Mutations in a nanobody designed against an actinomycete antibiotic biosynthesis monooxygenase

Target sequence: MYTFINRFTVSGDAAEFEGLLGKITEYMSRQPGFRSYKLYRSSNDPKVYVETAEWDDGGSHKQAVGRDGFRALVGPVMKLATAEPGPFELVSQQVG

Starting nanobody sequence: EVQLVESGGGLVQPGGSLRLSCAASGYTVSRLSTGWYRQAPGKGREFVAAIEVDGKTLYADSVKGRFTISRDNSKNTVYLQMNSLRAEDTAVYYCAALDVEDYIFNYWGQGTQVTVSS

Folding the sequences together gives this model.
């Protein structure tokens, strides 16, 4: 299980940003090894978003981002937001 | 290790031109989407222009028609040609690269100052 987390700071149109991420997620949801996706917007700062994605492994994620379909979609994000992405490992979990 | 070094900033009169350079090392510029952002005092960083891996270009509406982004793969360098400069273009200009293959987004340079005197 590979977890990808990315924090965006949006300086462009928020509706355009969410629409673009929706198109990217639609594409990514069809790629081998994709498991799940969530996009959060900060309640304290509406310019801040966090996405989380689960993949079978890092190789599957790397292959997905390396394909022309993803590259054709991702560039316009630079116009709308800056990002702080990275891979993460689950350290602990509690269920209530 | 990825490094981005901006150069070419300076003082210019309104209507003048400057060309900014972003020399990259640690990666090839043909493999990264590379862009320019700017920051005026007391403001957040603002997108200016980007060139994608496939060569497509993107511009902020405020600079479209005046600025041109380009890439020279043999020198591993991205350029921003800035024409018809205005006082509101005064800012620190940062080069940034988008690297999706190594899970690193937004490598940043140290910035270069552009001042358009009124």

The site on the monooxygenase spanned a helical stretch, including Phe70, Arg71, Gly75 and Met78, and a neighbouring strand carrying Thr82, Ala83 and Pro85. The starting binder surrounded target Met78 with Ser33, Phe47, Ala50 and Leu98, while its third complementarity-determining loop (CDR3) reached both helix and strand. Numbering is sequential along each chain and follows no antibody scheme.

All structures and outcomes were computed, so experiments might show different effects. Each variant was made from the baseline, the best design up to that point, and all mutations were in the binder.

Variant 1. With serine 33 to aspartate in CDR1, and tyrosine 103 to glycine and phenylalanine 105 to alanine in CDR3, the predicted association seemed to hold. Ala105 still rested against target Pro85, while binder Ile104 gained contacts with target Asn6, Phe8 and Val77. These may have offset the looser contact of binder position 33 with target Met78. The baseline stayed.

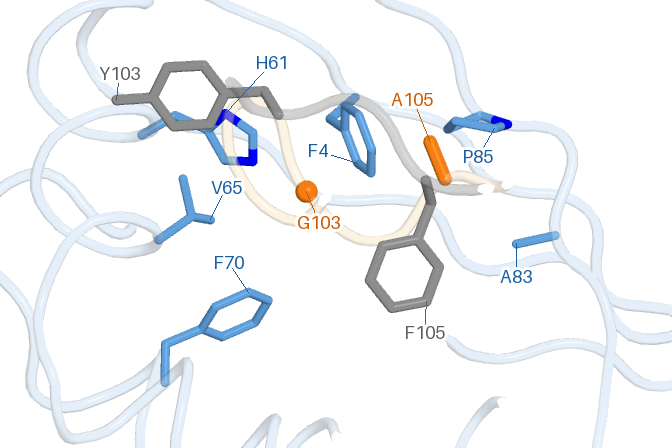
Tyrosine 103 to glycine and phenylalanine 105 to alanine near target Phe4, Phe70 and Pro85, with old side chains gray, new ones orange and target residues blue. These views use one predicted model apiece and draw its polar contacts as dashes; the text follows the consensus of the predictions, so the two can differ.

Variant 2. For valine 100 to glutamine, tyrosine 103 to threonine and phenylalanine 105 to tyrosine, all in CDR3, the predicted affinity trailed the baseline's. No reliable binding mode emerged. Binder Val100 and Phe105 had lain against target Phe70 and Pro85, nonpolar surfaces that more polar replacements may have suited poorly. The variant was dropped.

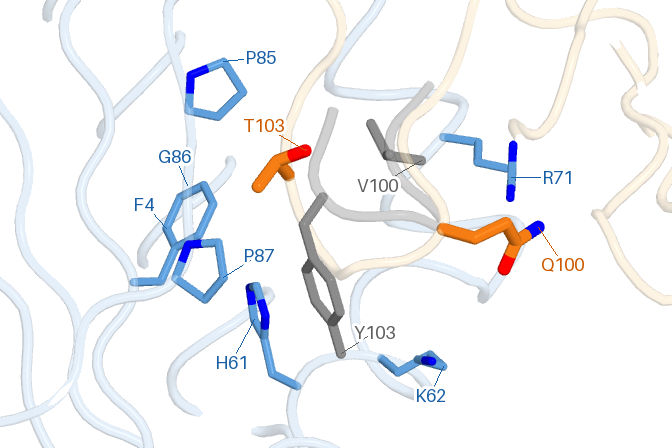
Tyrosine 103 to threonine and valine 100 to glutamine near target Phe4, His61 and Arg71.

Variant 3. The variant with isoleucine 104 to methionine and asparagine 106 to threonine in CDR3 was expected to bind about as well as the baseline. Met104, like isoleucine, only grazed target Pro85. Thr106 lost the asparagine's hydrogen bond to the backbone of target Ala83, at no evident net cost. Neither mutation was kept.

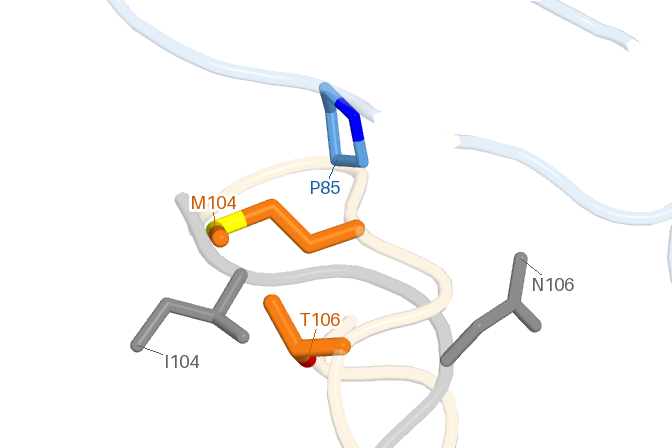
Isoleucine 104 to methionine and asparagine 106 to threonine beside target Pro85.

Variant 4. For serine 33 to glycine and threonine 34 to asparagine in CDR1, with leucine 98 to aspartate in CDR3, predicted binding moved downward. The binder could not be placed with confidence. All three original residues had bordered target Met78, and a charge in place of leucine was probably ill suited to that hydrophobic side chain. The baseline stayed.

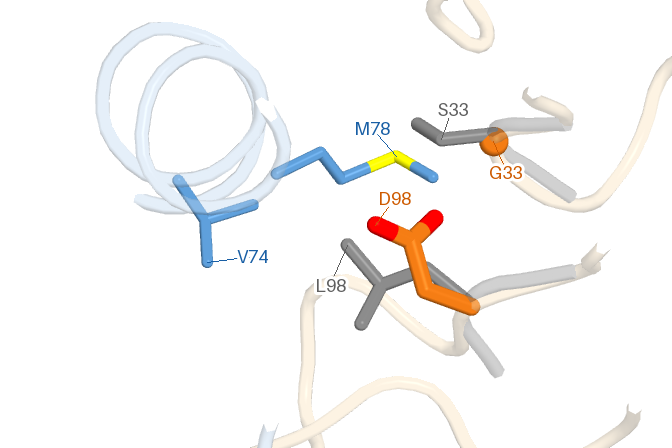
Leucine 98 to aspartate and serine 33 to glycine, overlaid on the earlier pose near target Val74 and Met78.

Variant 5. Threonine 34 to isoleucine (CDR1), valine 53 to tryptophan (CDR2) and valine 100 to alanine (CDR3) strengthened the predicted association. Valine 53 had made no lasting contact, whereas Trp53 lay against target Arg71, a favourable kind of pairing for an aromatic ring. Ile34 still only brushed target Met78, and Ala100 eased away from target Phe70. The tryptophan was a plausible but unisolated contributor. This variant became the baseline.

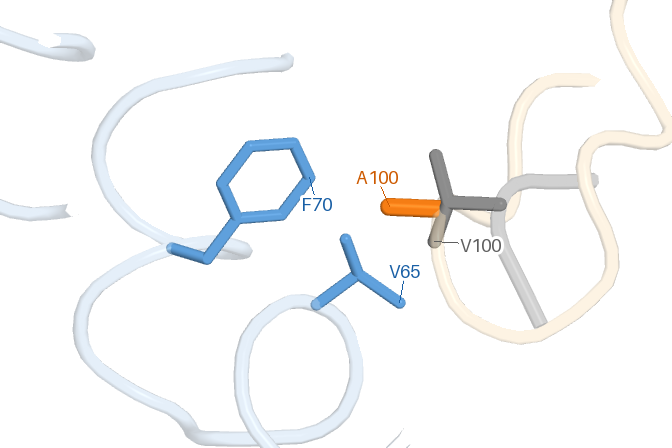
Valine 100 to alanine beside target Val65 and Phe70.

Variant 6. With arginine 31 to lysine (CDR1), alanine 50 to serine (CDR2) and alanine 100 to serine (CDR3), the modelled association seemed to deteriorate. Binder position 31 lost both a backbone hydrogen bond and a like-charge approach to target Arg71, which Ser100 now touched. Ser50 made less contact with target Met78 than alanine had, perhaps because a hydroxyl suited it less. The variant was discarded.

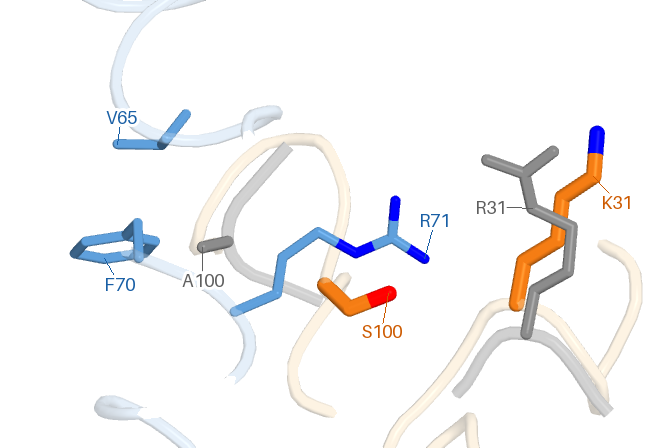
Alanine 100 to serine and arginine 31 to lysine near target Val65, Phe70 and Arg71.

Variant 7. The affinity predicted for glutamate 52 to aspartate (CDR2) with phenylalanine 105 to tyrosine (CDR3) fell far below the baseline's. No credible pose was found. Shortening binder Glu52 may have drawn its charge closer to the helix at target Gly75. Binder Phe105 had by now settled against target Met78, Thr82 and Ala83, where an added hydroxyl may not have fitted. The baseline stayed.

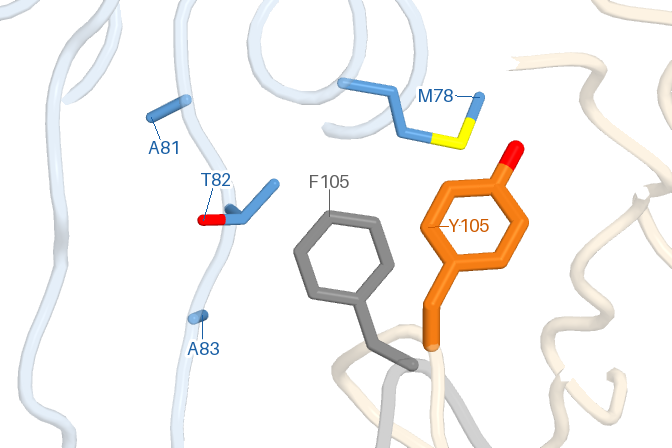
Phenylalanine 105 to tyrosine near target Met78, Thr82 and Ala83.

Variant 8. The variant with glutamate 52 to leucine (CDR2), isoleucine 104 to methionine and phenylalanine 105 to lysine (both CDR3) was expected to bind more tightly. Leu52 covered target Pro76 as well as Gly75, replacing a charge on a nonpolar patch. Met104 reached target Phe8 and Val74, where isoleucine had had no steady partner, and Lys105 shifted to target Pro85. Methionine had brought no gain in variant 3, so any benefit probably depended on its neighbours. All three were carried forward.

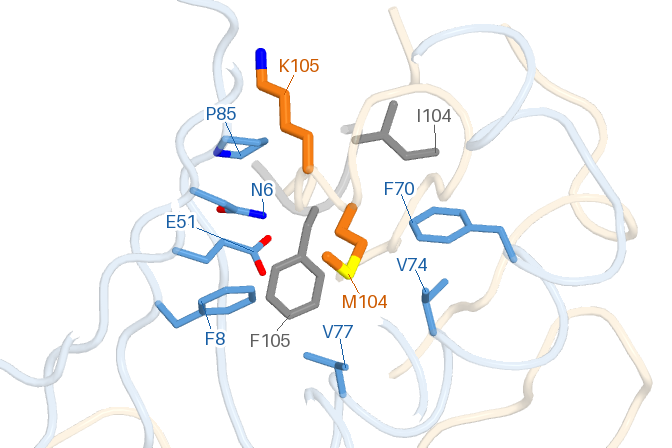
Isoleucine 104 to methionine and phenylalanine 105 to lysine near target Phe8, Val74 and Pro85.

Variant 9. For leucine 58 to phenylalanine and tyrosine 59 to aspartate in CDR2, with glutamate 101 to tyrosine in CDR3, predicted binding moved sharply downward. Tyr101 met target Lys62 and Val65 but gave up the glutamate's salt bridge to target Arg71. Phe58 stayed on target Pro76, whereas Asp59 lost a light contact with target Lys79. Binder Leu52 and Trp53 also lost contacts, suggesting a poorer CDR2 fit. None was kept.

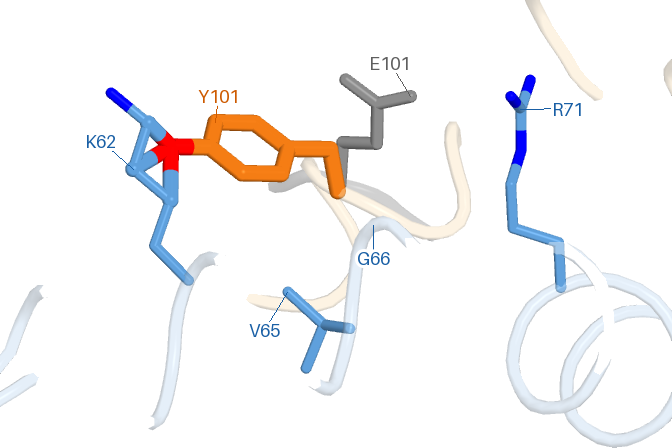
Glutamate 101 to tyrosine near target Lys62, Val65 and Arg71.

Variant 10. Serine 33 to asparagine (CDR1) with asparagine 106 to threonine (CDR3) left the predicted association essentially unaltered. Asn33 fitted more closely than serine against target Gly75 and Met78. Thr106 remained on target Thr82 but lost the hydrogen bond to target Ala83, so gain and loss may have cancelled. The baseline stayed.

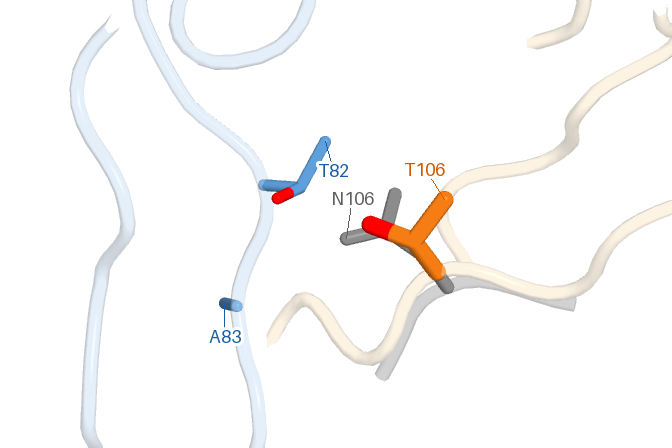
Asparagine 106 to threonine beside target Thr82 and Ala83.

Variant 11. With serine 33 to valine (CDR1), leucine 52 to tyrosine (CDR2) and alanine 96 to valine (CDR3), the computed association seemed to weaken. Both valines made closer contact with target Met78, and Tyr52 retained target Gly75 and Pro76. However, binder Tyr37 left target Met78 and binder Trp53 left target Ala72, suggesting that the added bulk displaced neighbours. The variant was dropped.

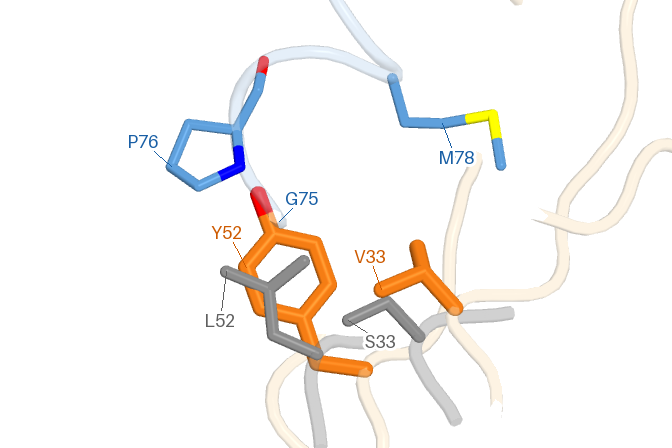
Leucine 52 to tyrosine and serine 33 to valine near target Gly75, Pro76 and Met78.

Variant 12. For glycine 35 to aspartate (CDR1), tyrosine 59 to proline (CDR2) and asparagine 106 to aspartate (CDR3), the predicted affinity trailed far behind the baseline's. The pose became uncertain. Asp35 probably crowded target Met78 with a charge, and proline may have distorted the binder's backbone. Unlike asparagine, Asp106 had no side-chain donor to offer the backbone of target Ala83. The baseline stayed.

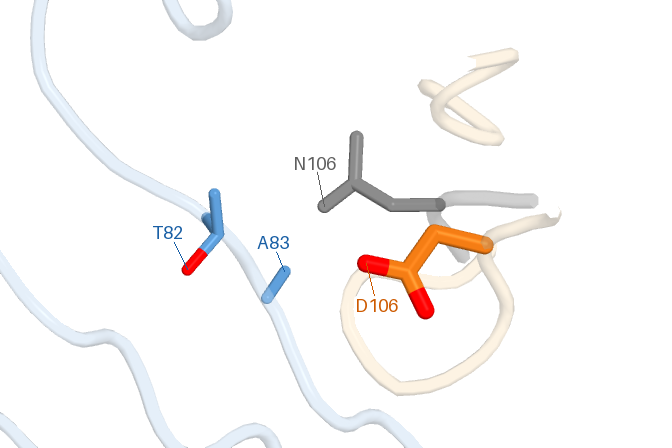
Asparagine 106 to aspartate, overlaid on the earlier pose beside target Thr82 and Ala83.

Variant 13. The variant with arginine 31 to asparagine (CDR1), aspartate 102 to alanine and tyrosine 103 to glycine (both CDR3) was expected to bind more tightly. Asn31 removed a positive charge near target Arg71, probably relieving repulsion, and Ala102 lightly met nonpolar target Phe4 and Pro85. Gly103 surrendered the tyrosine's packing against target Phe4, His61, Val65 and Pro85 but kept its backbone hydrogen bond to target Asn6, suggesting that the ring was dispensable. This variant became the baseline.

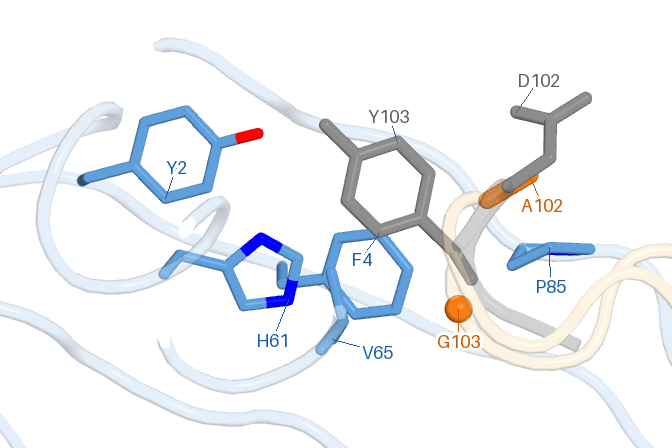
Tyrosine 103 to glycine and aspartate 102 to alanine near target Phe4, His61 and Pro85.

Variant 14. For serine 33 to leucine (CDR1) with leucine 98 to phenylalanine (CDR3), predicted binding moved steeply downward. Both larger side chains lay against target Met78, but binder Leu52, Ala100 and Glu101 lost contacts with target Pro76, Arg71 and Gly66, respectively. The space around the methionine was probably overfilled. Neither mutation was kept.

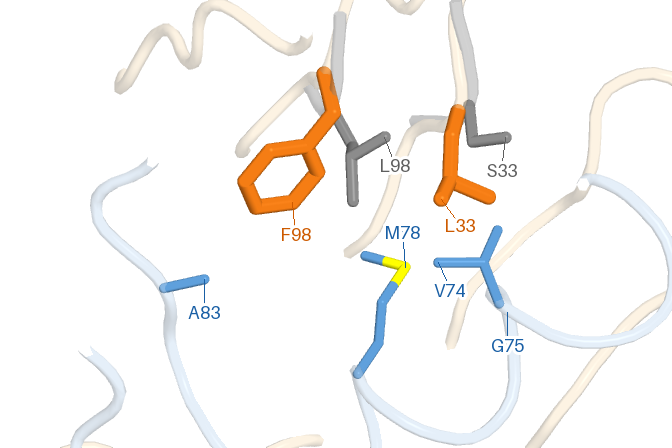
Leucine 98 to phenylalanine and serine 33 to leucine near target Val74, Gly75 and Met78.

Variant 15. Serine 33 to asparagine with asparagine 106 to threonine, the pair from variant 10, strengthened the predicted association on this baseline. Asn33 again fitted against target Gly75 and Met78. This time Thr106 held the hydrogen bond to target Ala83 and added a main-chain pairing with it, while binder Tyr37 bonded to the backbone of target Ala81. The intervening CDR3 mutations may have permitted this fit, which apparently outweighed losing the salt bridge from binder Glu101 to target Arg71. Both were carried forward.

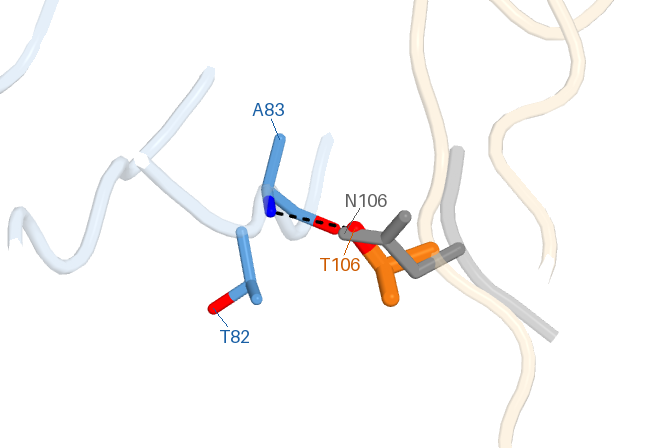
Asparagine 106 to threonine beside target Thr82 and Ala83.

Variant 16. With serine 30 to aspartate (CDR1) and lysine 56 to asparagine (CDR2), the modelled association seemed to hold. Binder Ser30 had only skimmed target Arg71, and Asp30 formed no salt bridge with it. Binder position 56 had no steady target contact before or after. The baseline stayed.

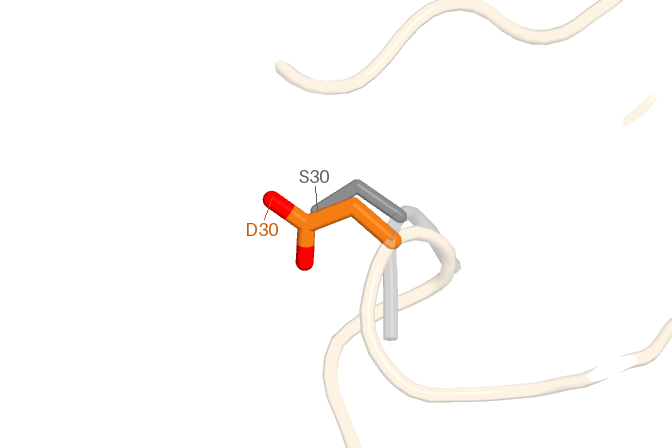
Serine 30 to aspartate, with no target residue close enough to draw.

Variant 17. The affinity predicted for lysine 56 to asparagine (CDR2) with aspartate 99 to leucine (CDR3) exceeded the baseline's. Neither position steadily touched the target before or after, so direct contacts did not explain the gain. Binder Met104, however, added packing against target Ile24 and Val77 and a backbone hydrogen bond to target Asn6, suggesting that CDR3 had shifted. This variant became the baseline.

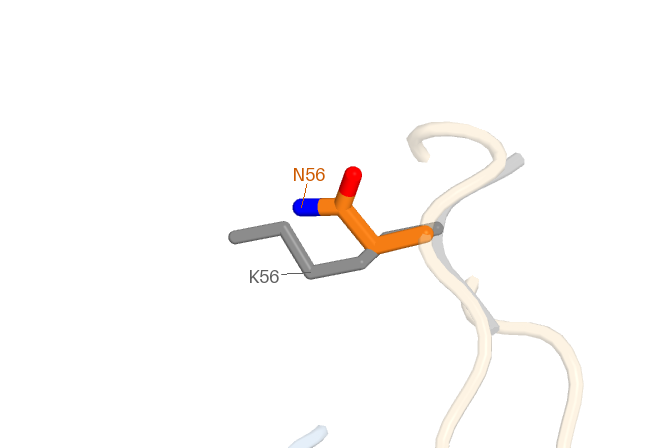
Lysine 56 to asparagine, with no target residue close enough to draw.

Variant 18. The variant with glutamate 101 to tyrosine, glycine 103 to serine and threonine 106 to proline, all in CDR3, was expected to bind far less tightly. Tyr101 gained a hydrogen bond to target Arg71, and Ser103 settled against target Phe4. However, Pro106, which lacked both a hydroxyl and a backbone amide hydrogen, lost the bonds to target Ala83, and binder Tyr37 released target Ala81. Disrupted pairing along this strand was a plausible cause. The variant was discarded.

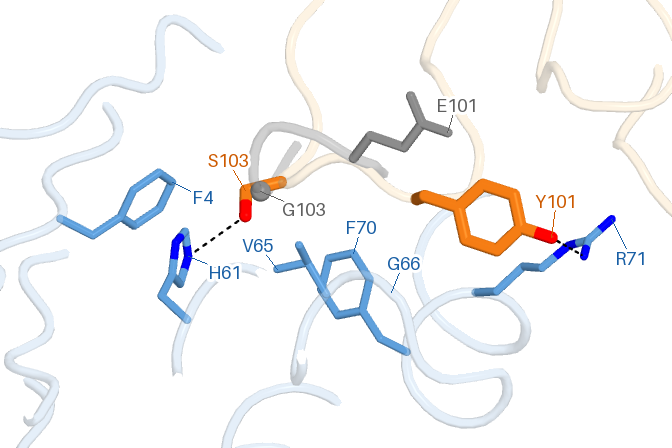
Glycine 103 to serine and glutamate 101 to tyrosine near target Phe4, Gly66 and Arg71.

Variant 17 was best overall and was predicted to bind far better than the starting design, with a confidently modelled interface. It combined the mutations of variants 5, 8, 13, 15 and 17.

Final sequence: EVQLVESGGGLVQPGGSLRLSCAASGYTVSNLNIGWYRQAPGKGREFVAAILWDGNTLYADSVKGRFTISRDNSKNTVYLQMNSLRAEDTAVYYCAALLAEAGMKTYWGQGTQVTVSS

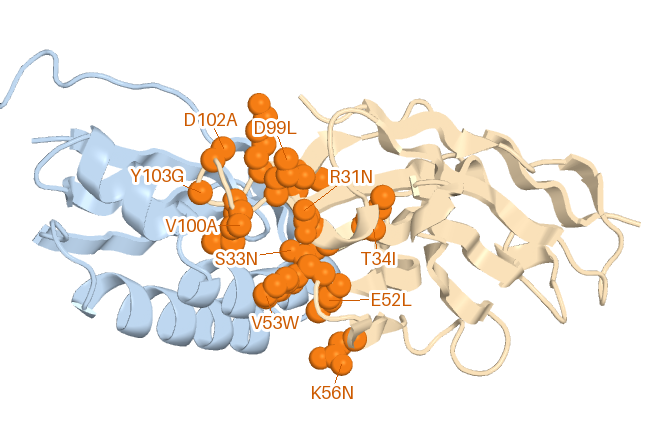
The final complex, with the target pale blue, the binder pale orange and side chains differing from the start as orange spheres.

Because mutations came in groups, preferences at single positions remained inferences. The predictions favoured a snug surround for target Met78, made of binder Asn33, Phe47, Ala50 and Leu98. Along the helix, they favoured leucine at binder position 52 over target Gly75 and Pro76, with an aromatic residue at 53 and a neutral one at 31 beside target Arg71. In CDR3, they favoured small residues at 100, 102 and 103, and a flexible hydrophobic methionine at 104 against target Phe8, Ile24, Phe70, Val74 and Val77. The target backbone at Met78, Ala81 and Ala83 was best served by hydrogen bonds from binder Tyr37 and Thr106. The predictions disfavoured combinations that placed bulky hydrophobic residues at binder position 33, aspartate or phenylalanine at 98, aspartate at 35, tyrosine at 101 or 105, aspartate or proline at 106, or either of those in place of Tyr59.